Our target is a transcriptional regulator of the HxlR family, from Bacteroidota, and the sequence we have may be one domain of it. Proteins of this family are bacterial DNA-binding regulators.

Here is the target: MQVVEIIMKEIKKRSGCPVSSSLDLFGDKWSLLIVRDLMYYKKCTYGDFLKSDEKIATNILAARLSTLEDAGIIVKLDHPESKVKFLYQLSEKGINLLPVLIEMYIWGEKYFMLSEHHIEFLKEIKKDKQAFIDKLTGKMKKAIVSK

The binder is an antibody Fv, a heavy and a light variable domain, and this is where it begins: VH: DVQLQESGPSLVKPSQTLSLTCSVTGDIFFLDRWSWIRKFPGNRLEYMGYVLGFGGTDYNPSLKSRISITRDTSKNQYYLDLNSVTTEDTATYYCANLEDDYWGQGTLVTVSA VL: DIVLTQSPATLSVTPGNSVSLSCRASQSVFIFLHWYQQKSHESPRLLIKYTSTRASGIPSRFRGRGRGTRFRLSINSVETEDFGMYFCQQSLETLHTFGGGTKLEIK

Folding the sequences together gives this model.
Amino acid sequence: MQVVEIIMKEIKKRSGCPVSSSLDLFGDKWSLLIVRDLMYYKKCTYGDFLKSDEKIATNILAARLSTLEDAGIIVKLDHPESKVKFLYQLSEKGINLLPVLIEMYIWGEKYFMLSEHHIEFLKEIKKDKQAFIDKLTGKMKKAIVSK
Amino acid sequence: DVQLQESGPSLVKPSQTLSLTCSVTGDIFFLDRWSWIRKFPGNRLEYMGYVLGFGGTDYNPSLKSRISITRDTSKNQYYLDLNSVTTEDTATYYCANLEDDYWGQGTLVTVSA
Amino acid sequence: DIVLTQSPATLSVTPGNSVSLSCRASQSVFIFLHWYQQKSHESPRLLIKYTSTRASGIPSRFRGRGRGTRFRLSINSVETEDFGMYFCQQSLETLHTFGGGTKLEIK
Repeated sequence: MQVVEIIMKEIKKRSGCPVSSSLDLFGDKWSLLIVRDLMYYKKCTYGDFLKSDEKIATNILAARLSTLEDAGIIVKLDHPESKVKFLYQLSEKGINLLPVLIEMYIWGEKYFMLSEHHIEFLKEIKKDKQAFIDKLTGKMKKAIVSK
Repeated sequence: DVQLQESGPSLVKPSQTLSLTCSVTGDIFFLDRWSWIRKFPGNRLEYMGYVLGFGGTDYNPSLKSRISITRDTSKNQYYLDLNSVTTEDTATYYCANLEDDYWGQGTLVTVSA
Repeated sequence: DIVLTQSPATLSVTPGNSVSLSCRASQSVFIFLHWYQQKSHESPRLLIKYTSTRASGIPSRFRGRGRGTRFRLSINSVETEDFGMYFCQQSLETLHTFGGGTKLEIK
């Protein structure tokens, strides 16, 4: 108990493989969707994330936000007045997940039926994928709140 | 570089629908919020709402029963429809992208009989 | 929604003097408070973003400060081109709001 409590933020490695280590952080059904919502839909509050089309349960959302914060993928900004309103932002580490999400979109286009606006989104990406990544990365980095 | 230009009628009768178009040229970013903002004769600014590239919208609660903001990505345009206008809707209407500080020139719409 | 209250409504100043404009939020907006200038017959122009960061091309005489619910825009040594309307705007919520504005006019 005591040593485990001291290492509360440690994520246990199953191997030295970076794919395996990445899955330990965001290999569940929800973590990358929270990252997507921060990047694409500009959601930033707990209540915003609950409104996602995938309908994440509150206990799952709380646990995933905590894990992503501990991993340094998101940061939590305190709301000084109170209640339990928090803002979440992607860190630079989190922003660097954008190419991963883009490749999942491109892969998924080949195998799944997409709604019209996702088809339009992929058309924009395919015009120049690296330019899209660079532009969105730049916008997100400029929006990072410094203390 | 991005340029925004409003177009539409300058005069609308009460109870009609005000419809405006924002044409966007230059380096357009799909994921930005594309907004409508209006300035009343007393110089008060009101943020009306936005549309995202994914079609997601959010509207000022004071307008929610009357407003619709839509986009057509193939034309690089987005639109404002404001239903059931009254003389209190007389204002200069701007399309804007506040994330990168792009504003149209503004178009004055007068609502009168 | 988040209400932004600007004061004073009108501020008369002789060029060369310094002024300070106030913006108060009905609830905390952290640092997500921005300042715009609008001159007659022009579209608004961003002056200050995120409380204190000047937008590109904005002279150093414009400075912003504050946090939470209370914010100020300072203009050191007002120049004749500075007269016009000044608005604060919050971006904490995706539905932004603007303050009522302060008119800066020549005394």

Everything I say about structure and binding is a model's prediction, not a laboratory result. Whether any of these antibodies really binds is unknown. Residues are numbered straight along each chain.

Let's look at the site. Much of it is helical: target residues M39 to Y41, then H117 to E124, then F132 to A143. Between and beside these lie the loop lysines K42 and K43, the strand residues L77 and L87, and the tail residues I144 and V145. So we have greasy and aromatic patches set among many lysines, with acidic E120 and E124 on one side.

The starting antibody meets this mostly through its heavy chain. Heavy F29, F30, L31 and F54 pack against the helices, while heavy D32 and D100 form salt bridges with target K139, and heavy E99 with K42. The light chain covers the strands and tail with F30, I31, F32 and L92. This is our working design, and each candidate changes one residue of whatever the working design is at that moment.

We begin in the third heavy loop, with E to Y at position 100 minus one, that is, heavy E99. The glutamate makes a salt bridge with target K42. By the model, this candidate is less likely to bind, and the working design stays as it is. The model no longer settles on a placement against the target, so there are no new contacts to read. A likely reason is charge: tyrosine cannot replace the glutamate's negative charge beside a lysine.

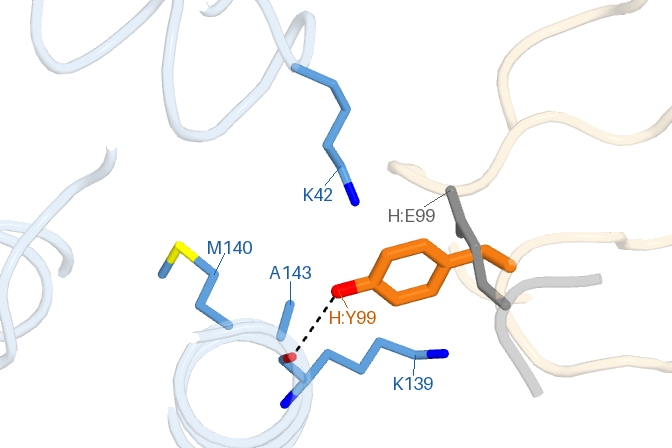
Heavy E99Y, with the old side chain in gray, the new one in orange, and target residues K42, K139, M140 and A143 in blue. Throughout, dashed lines are the polar contacts of just the one model drawn; only those that persist from model to model count as bonds in the text.

Now the light chain, first loop: I to F at position 31. This isoleucine packs on target V145. The candidate ranks lower than the working design, so the isoleucine stays. Here too the complex has no reliable predicted arrangement. Phenylalanine is also greasy, so loss of hydrophobic character is not the obvious culprit; its larger size may simply suit this spot less well.

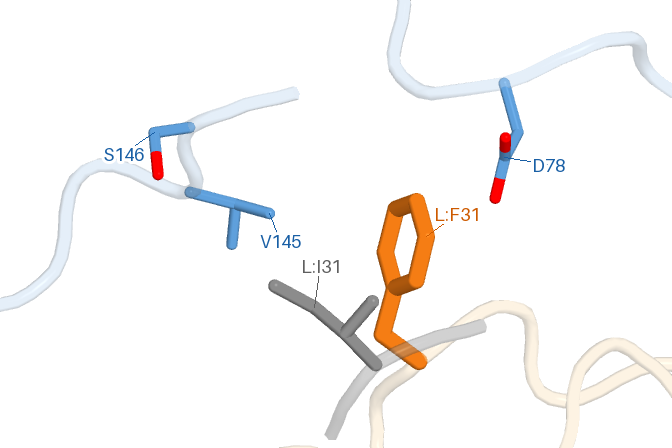
Light I31F, shown with target residues D78, V145 and S146.

Back to the third heavy loop, with D to T at position 100. The aspartate forms a salt bridge with target K139. This edit is expected to hurt binding, and we do not carry it forward. The model offers no dependable pose for the threonine version. Threonine is polar but uncharged, so it cannot keep the salt bridge, which probably contributes to the drop.

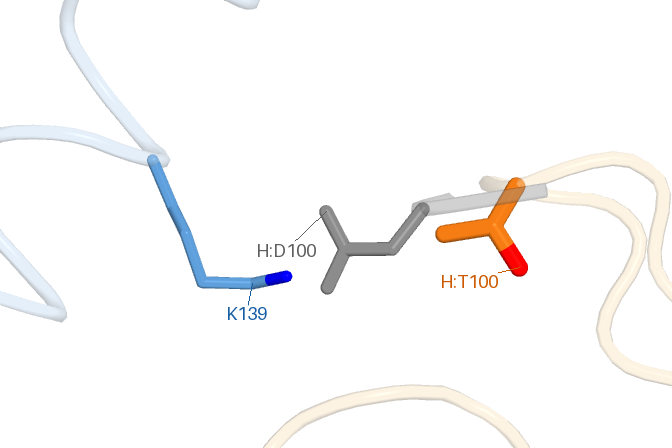
Heavy D100T, shown with target residue K139.

Next is S to W at position 28 of the light chain, in its first loop. The serine only grazes target H79 and E81. Predicted binding comes out level with the working design, which therefore remains unchanged. The tryptophan does find partners, with a hydrogen bond to H79 and packing on H79 and P80. Perhaps these contacts at the edge are offset by costs the contact list does not show.

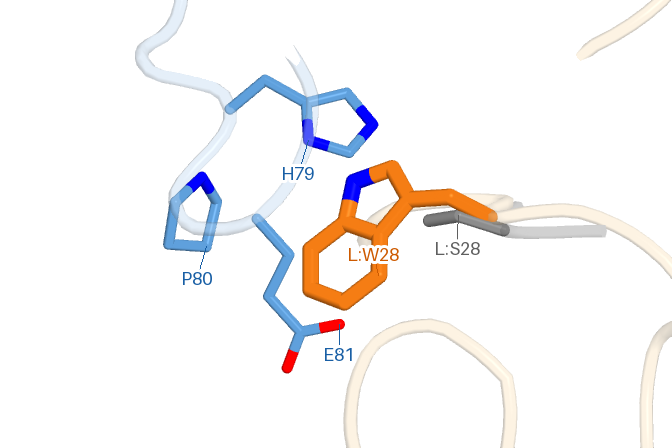
Light S28W, with the old binder laid onto the new pose and target residues H79, P80 and E81 drawn.

In the second heavy loop, the edit is L to M at position 52. The leucine sits near target Y41 with little real contact. This candidate ranks higher, and it becomes the working design, so heavy M52 is carried forward. Yet the new methionine makes only slight contact, now with Y40, and heavy L31 loses its packing on F132. The contacts don't explain the gain, and I would leave it at that.

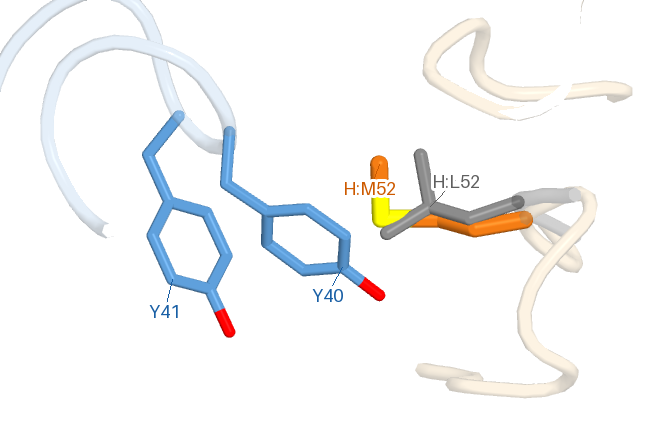
Heavy L52M, shown with target residues Y40 and Y41.

One residue along, we try G to E at position 53 of the heavy chain. The glycine has no steady contact with the target. The model sees no real difference in binding, and the glycine is kept. The glutamate just brushes H117. Around it, heavy M52 now packs on Y41, and heavy R33 no longer sits close to the like-charged K42. Those shifts look favorable, but the ranking does not reward them, and the contacts don't say why.

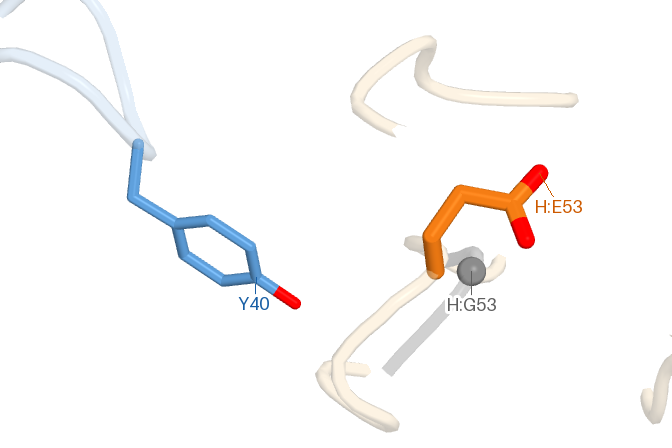
Heavy G53E, shown with target residue Y40.

Now a drastic change in the first heavy loop: D to W at position 32. The aspartate holds a salt bridge with target K139. Despite the swap, predicted binding is about equal, and the working design keeps its aspartate. The tryptophan packs on K42, L136, K139 and M140, and its side chain hydrogen-bonds to the backbone of M39. Heavy D27 picks up a salt bridge with K139, while heavy F29 gives up its packing on F132, K135 and L136. A plausible reading is that the large aromatic surface and the replacement salt bridge make up for what is lost.

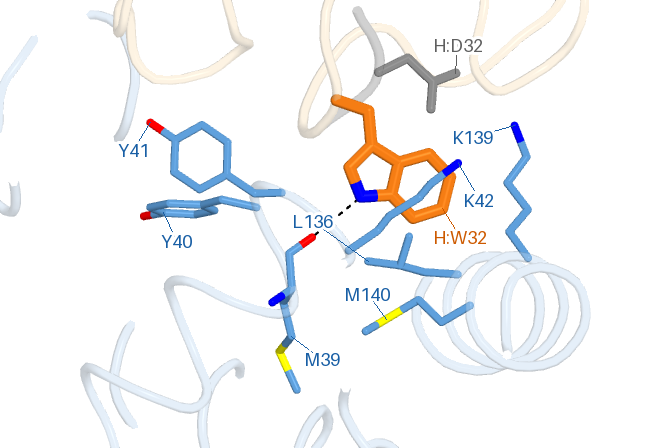
Heavy D32W, shown with target residues M39, Y40, Y41, K42, L136, K139 and M140.

That brings us to heavy F29 itself, with F to S at position 29. The phenylalanine packs on target F132, K135, L136 and K139. With serine, predicted binding is weaker, and the edit is dropped. The model cannot place this version with confidence. Serine is small and polar, so it likely leaves the greasy part of this surface poorly covered.

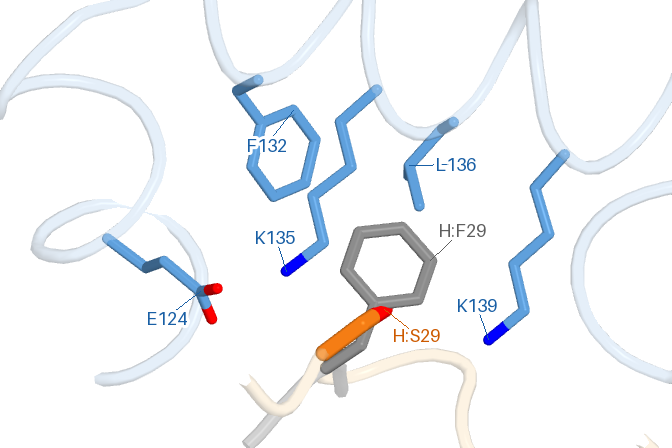
Heavy F29S, shown with target residues E124, F132, K135, L136 and K139.

Its neighbor is next: F to Y at position 30 of the heavy chain. This phenylalanine packs on E120, F121 and E124 of the target. The candidate is less likely to bind, by the model, and the phenylalanine remains. Once more we get no trustworthy pose. The edit keeps the aromatic ring and adds a hydroxyl, so the added polar group may be what this spot tolerates poorly.

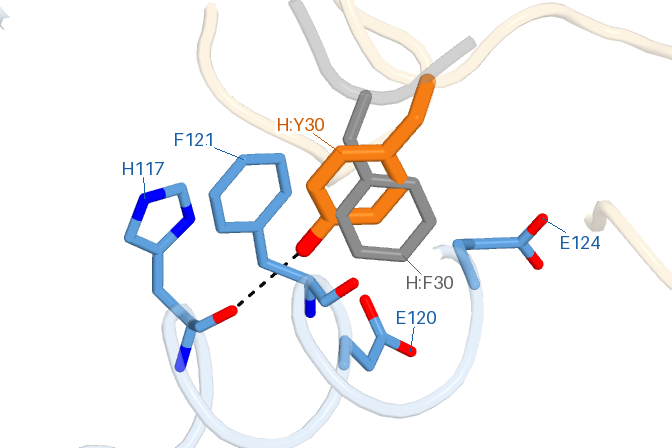
Heavy F30Y, shown with target residues H117, E120, F121 and E124.

We return to heavy position 29 with a longer polar residue, F to Q. The phenylalanine still covers F132, K135, L136 and K139. Glutamine, too, is expected to hurt, and the working design does not change. The predicted complex is again unsettled. Glutamine is much larger than serine, so size alone seems an insufficient explanation; the loss of an aromatic, greasy side chain is common to both.

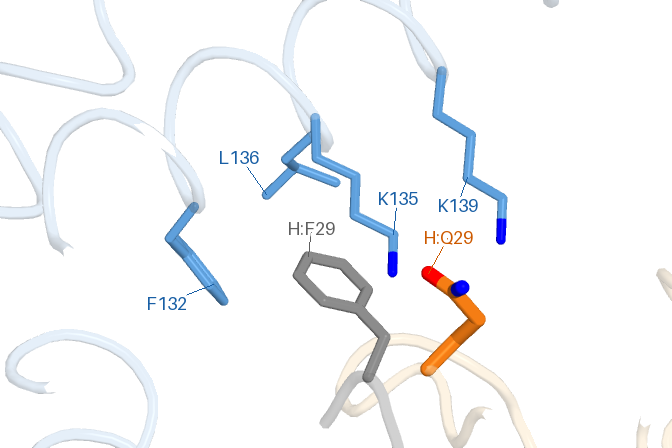
Heavy F29Q, shown with target residues F132, K135, L136 and K139.

In the first light loop, we take F to L at position 30. In the working design this phenylalanine packs on target P80. The leucine version ranks lower, and we keep the phenylalanine. No confident arrangement comes back from the model. Leucine is still hydrophobic, but it is smaller and has no ring, so reduced aromatic surface is a reasonable guess.

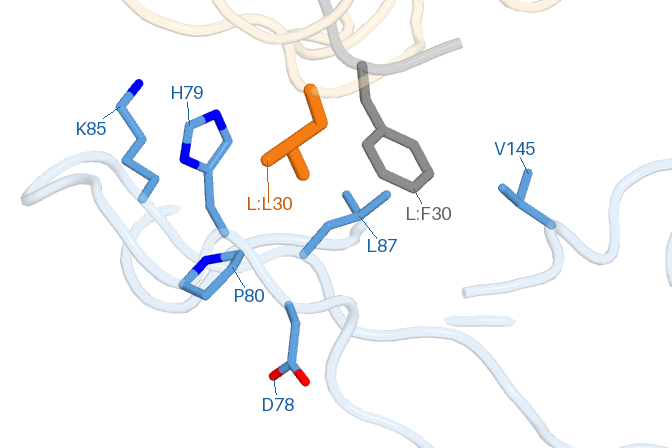
Light F30L, shown with target residues D78, H79, P80, K85, L87 and V145.

On to the second heavy loop, G to I at position 56. The glycine makes no steady contact with the target. Here predicted binding is far stronger, and the edit joins heavy M52 in the working design. The isoleucine packs on Y41, and the backbone of heavy G55 gains a hydrogen bond to H117. Glycine has no side chain to offer, so new greasy surface against a tyrosine probably helps, though the size of the gain seems more than these contacts alone would explain.

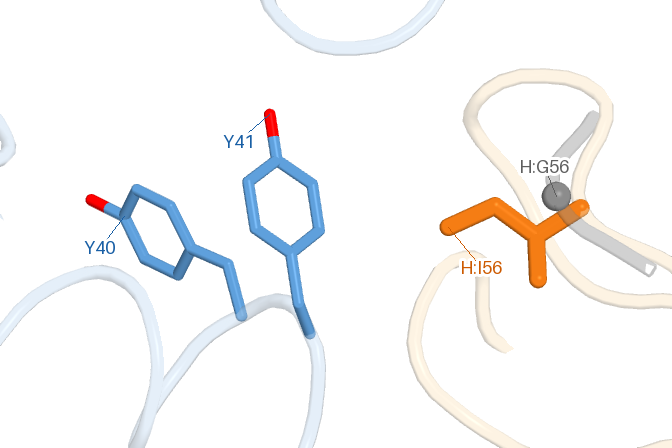
Heavy G56I, shown with target residues Y40 and Y41.

The second light loop now gets its turn: T to R at position 53. The threonine has no steady target contact. This edit is expected to help, and light R53 is carried forward with the two heavy-chain edits. The arginine side chain hydrogen-bonds to the backbone of K142 and I144. Elsewhere, heavy M52 packs on Y41, light F32 packs on K43, and the backbone of light S91 hydrogen-bonds to K43. In exchange, heavy F30 loses E124, and heavy L31 and R33 lose their contacts with K42. The arginine's length and polarity likely matter, but with so much shifting, it can't be given all the credit.

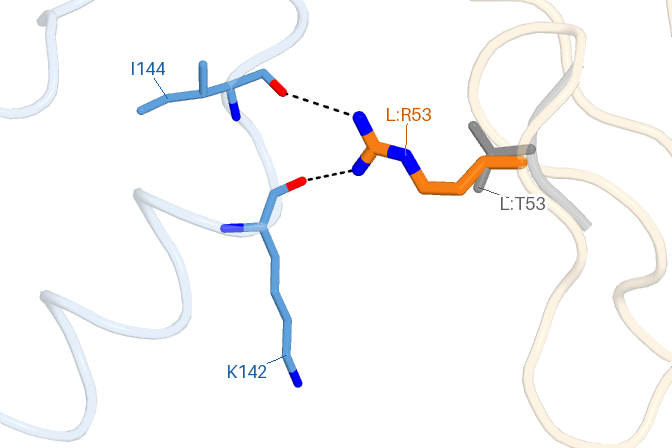
Light T53R, shown with target residues K142 and I144.

We revisit heavy position 32, this time with D to G. The aspartate packs on K139 and forms a salt bridge with it. Predicted binding is weaker with glycine, so the aspartate stays. The glycine barely reaches K42. Heavy D27 forms salt bridges with K135 and K139, and the backbone of heavy G26 hydrogen-bonds to K135, but heavy F29 loses F132, K135 and L136. Tryptophan at 32 came with that same loss and held level, so the likely difference is that glycine brings no side chain of its own to compensate.

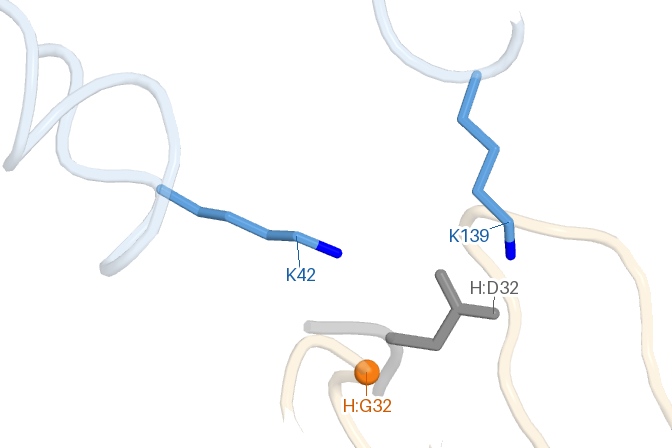
Heavy D32G, shown with target residues K42 and K139.

And light position 53 again, now R to F. The arginine holds the backbone of K142 and I144 by hydrogen bonds. This candidate is far less likely to bind, by the model, and the arginine is retained. The phenylalanine packs on V145, but the side-chain hydrogen bonds are gone. Heavy M52 loses Y41, heavy F54 loses Y40 and light F32 loses K43, while heavy F30 regains E124 and heavy L31 regains its backbone bond to K42. Phenylalanine cannot make the arginine's hydrogen bonds, which is probably part of the story.

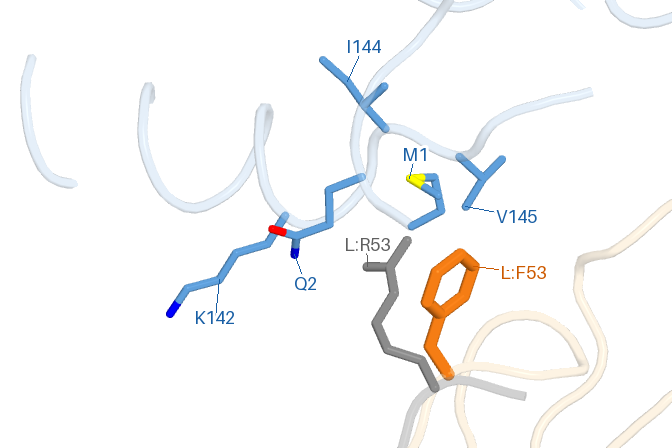
Light R53F, shown with target residues M1, Q2, K142, I144 and V145.

So the best design overall carries heavy L52M, heavy G56I and light T53R, and its predicted binding is far stronger than that of the starting antibody.

Here is its sequence: VH: DVQLQESGPSLVKPSQTLSLTCSVTGDIFFLDRWSWIRKFPGNRLEYMGYVMGFGITDYNPSLKSRISITRDTSKNQYYLDLNSVTTEDTATYYCANLEDDYWGQGTLVTVSA VL: DIVLTQSPATLSVTPGNSVSLSCRASQSVFIFLHWYQQKSHESPRLLIKYTSRRASGIPSRFRGRGRGTRFRLSINSVETEDFGMYFCQQSLETLHTFGGGTKLEIK

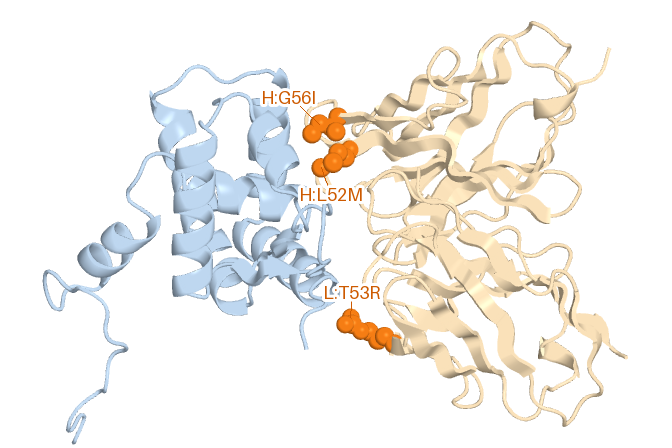
The whole final complex, with the target in pale blue, the binder in pale orange, and the side chains that differ from the start as orange spheres.

What does this target want from a binder? The predictions favor greasy, aromatic side chains from the first heavy loop. At heavy 29, phenylalanine is preferred over serine and glutamine, against F132, L136 and the neighboring lysines. That packing is not strictly indispensable, since the tryptophan at 32 held level while losing much of it. At heavy 30, beside E120 and F121, plain phenylalanine is favored over tyrosine.

The lysines call for acids. Aspartate at heavy 100 pairs with K139, and threonine ranks lower there. Glutamate at heavy 99 is favored over tyrosine, though its bridge to K42 does not appear in the final predicted interface, so its role is less certain. At heavy 32, either an aspartate or a large tryptophan serves; a bare glycine does not.

In the second heavy loop, isoleucine at 56 is strongly favored, next to Y41. Methionine at 52 is also preferred over leucine, for reasons the contacts leave open, and heavy 53 seems indifferent to a glutamate.

On the light chain, the predictions favor phenylalanine at 30 over the smaller leucine, and isoleucine at 31, near V145, over the bulkier phenylalanine. Position 28 gains little from tryptophan. At 53, a long polar arginine that reaches the backbone of K142 and I144 is preferred over both threonine and phenylalanine.

What to avoid, then, is trading away greasy surface over the helices, giving up negative charge beside the lysines, or assuming that any extra contact, or any larger greasy residue, will improve predicted binding.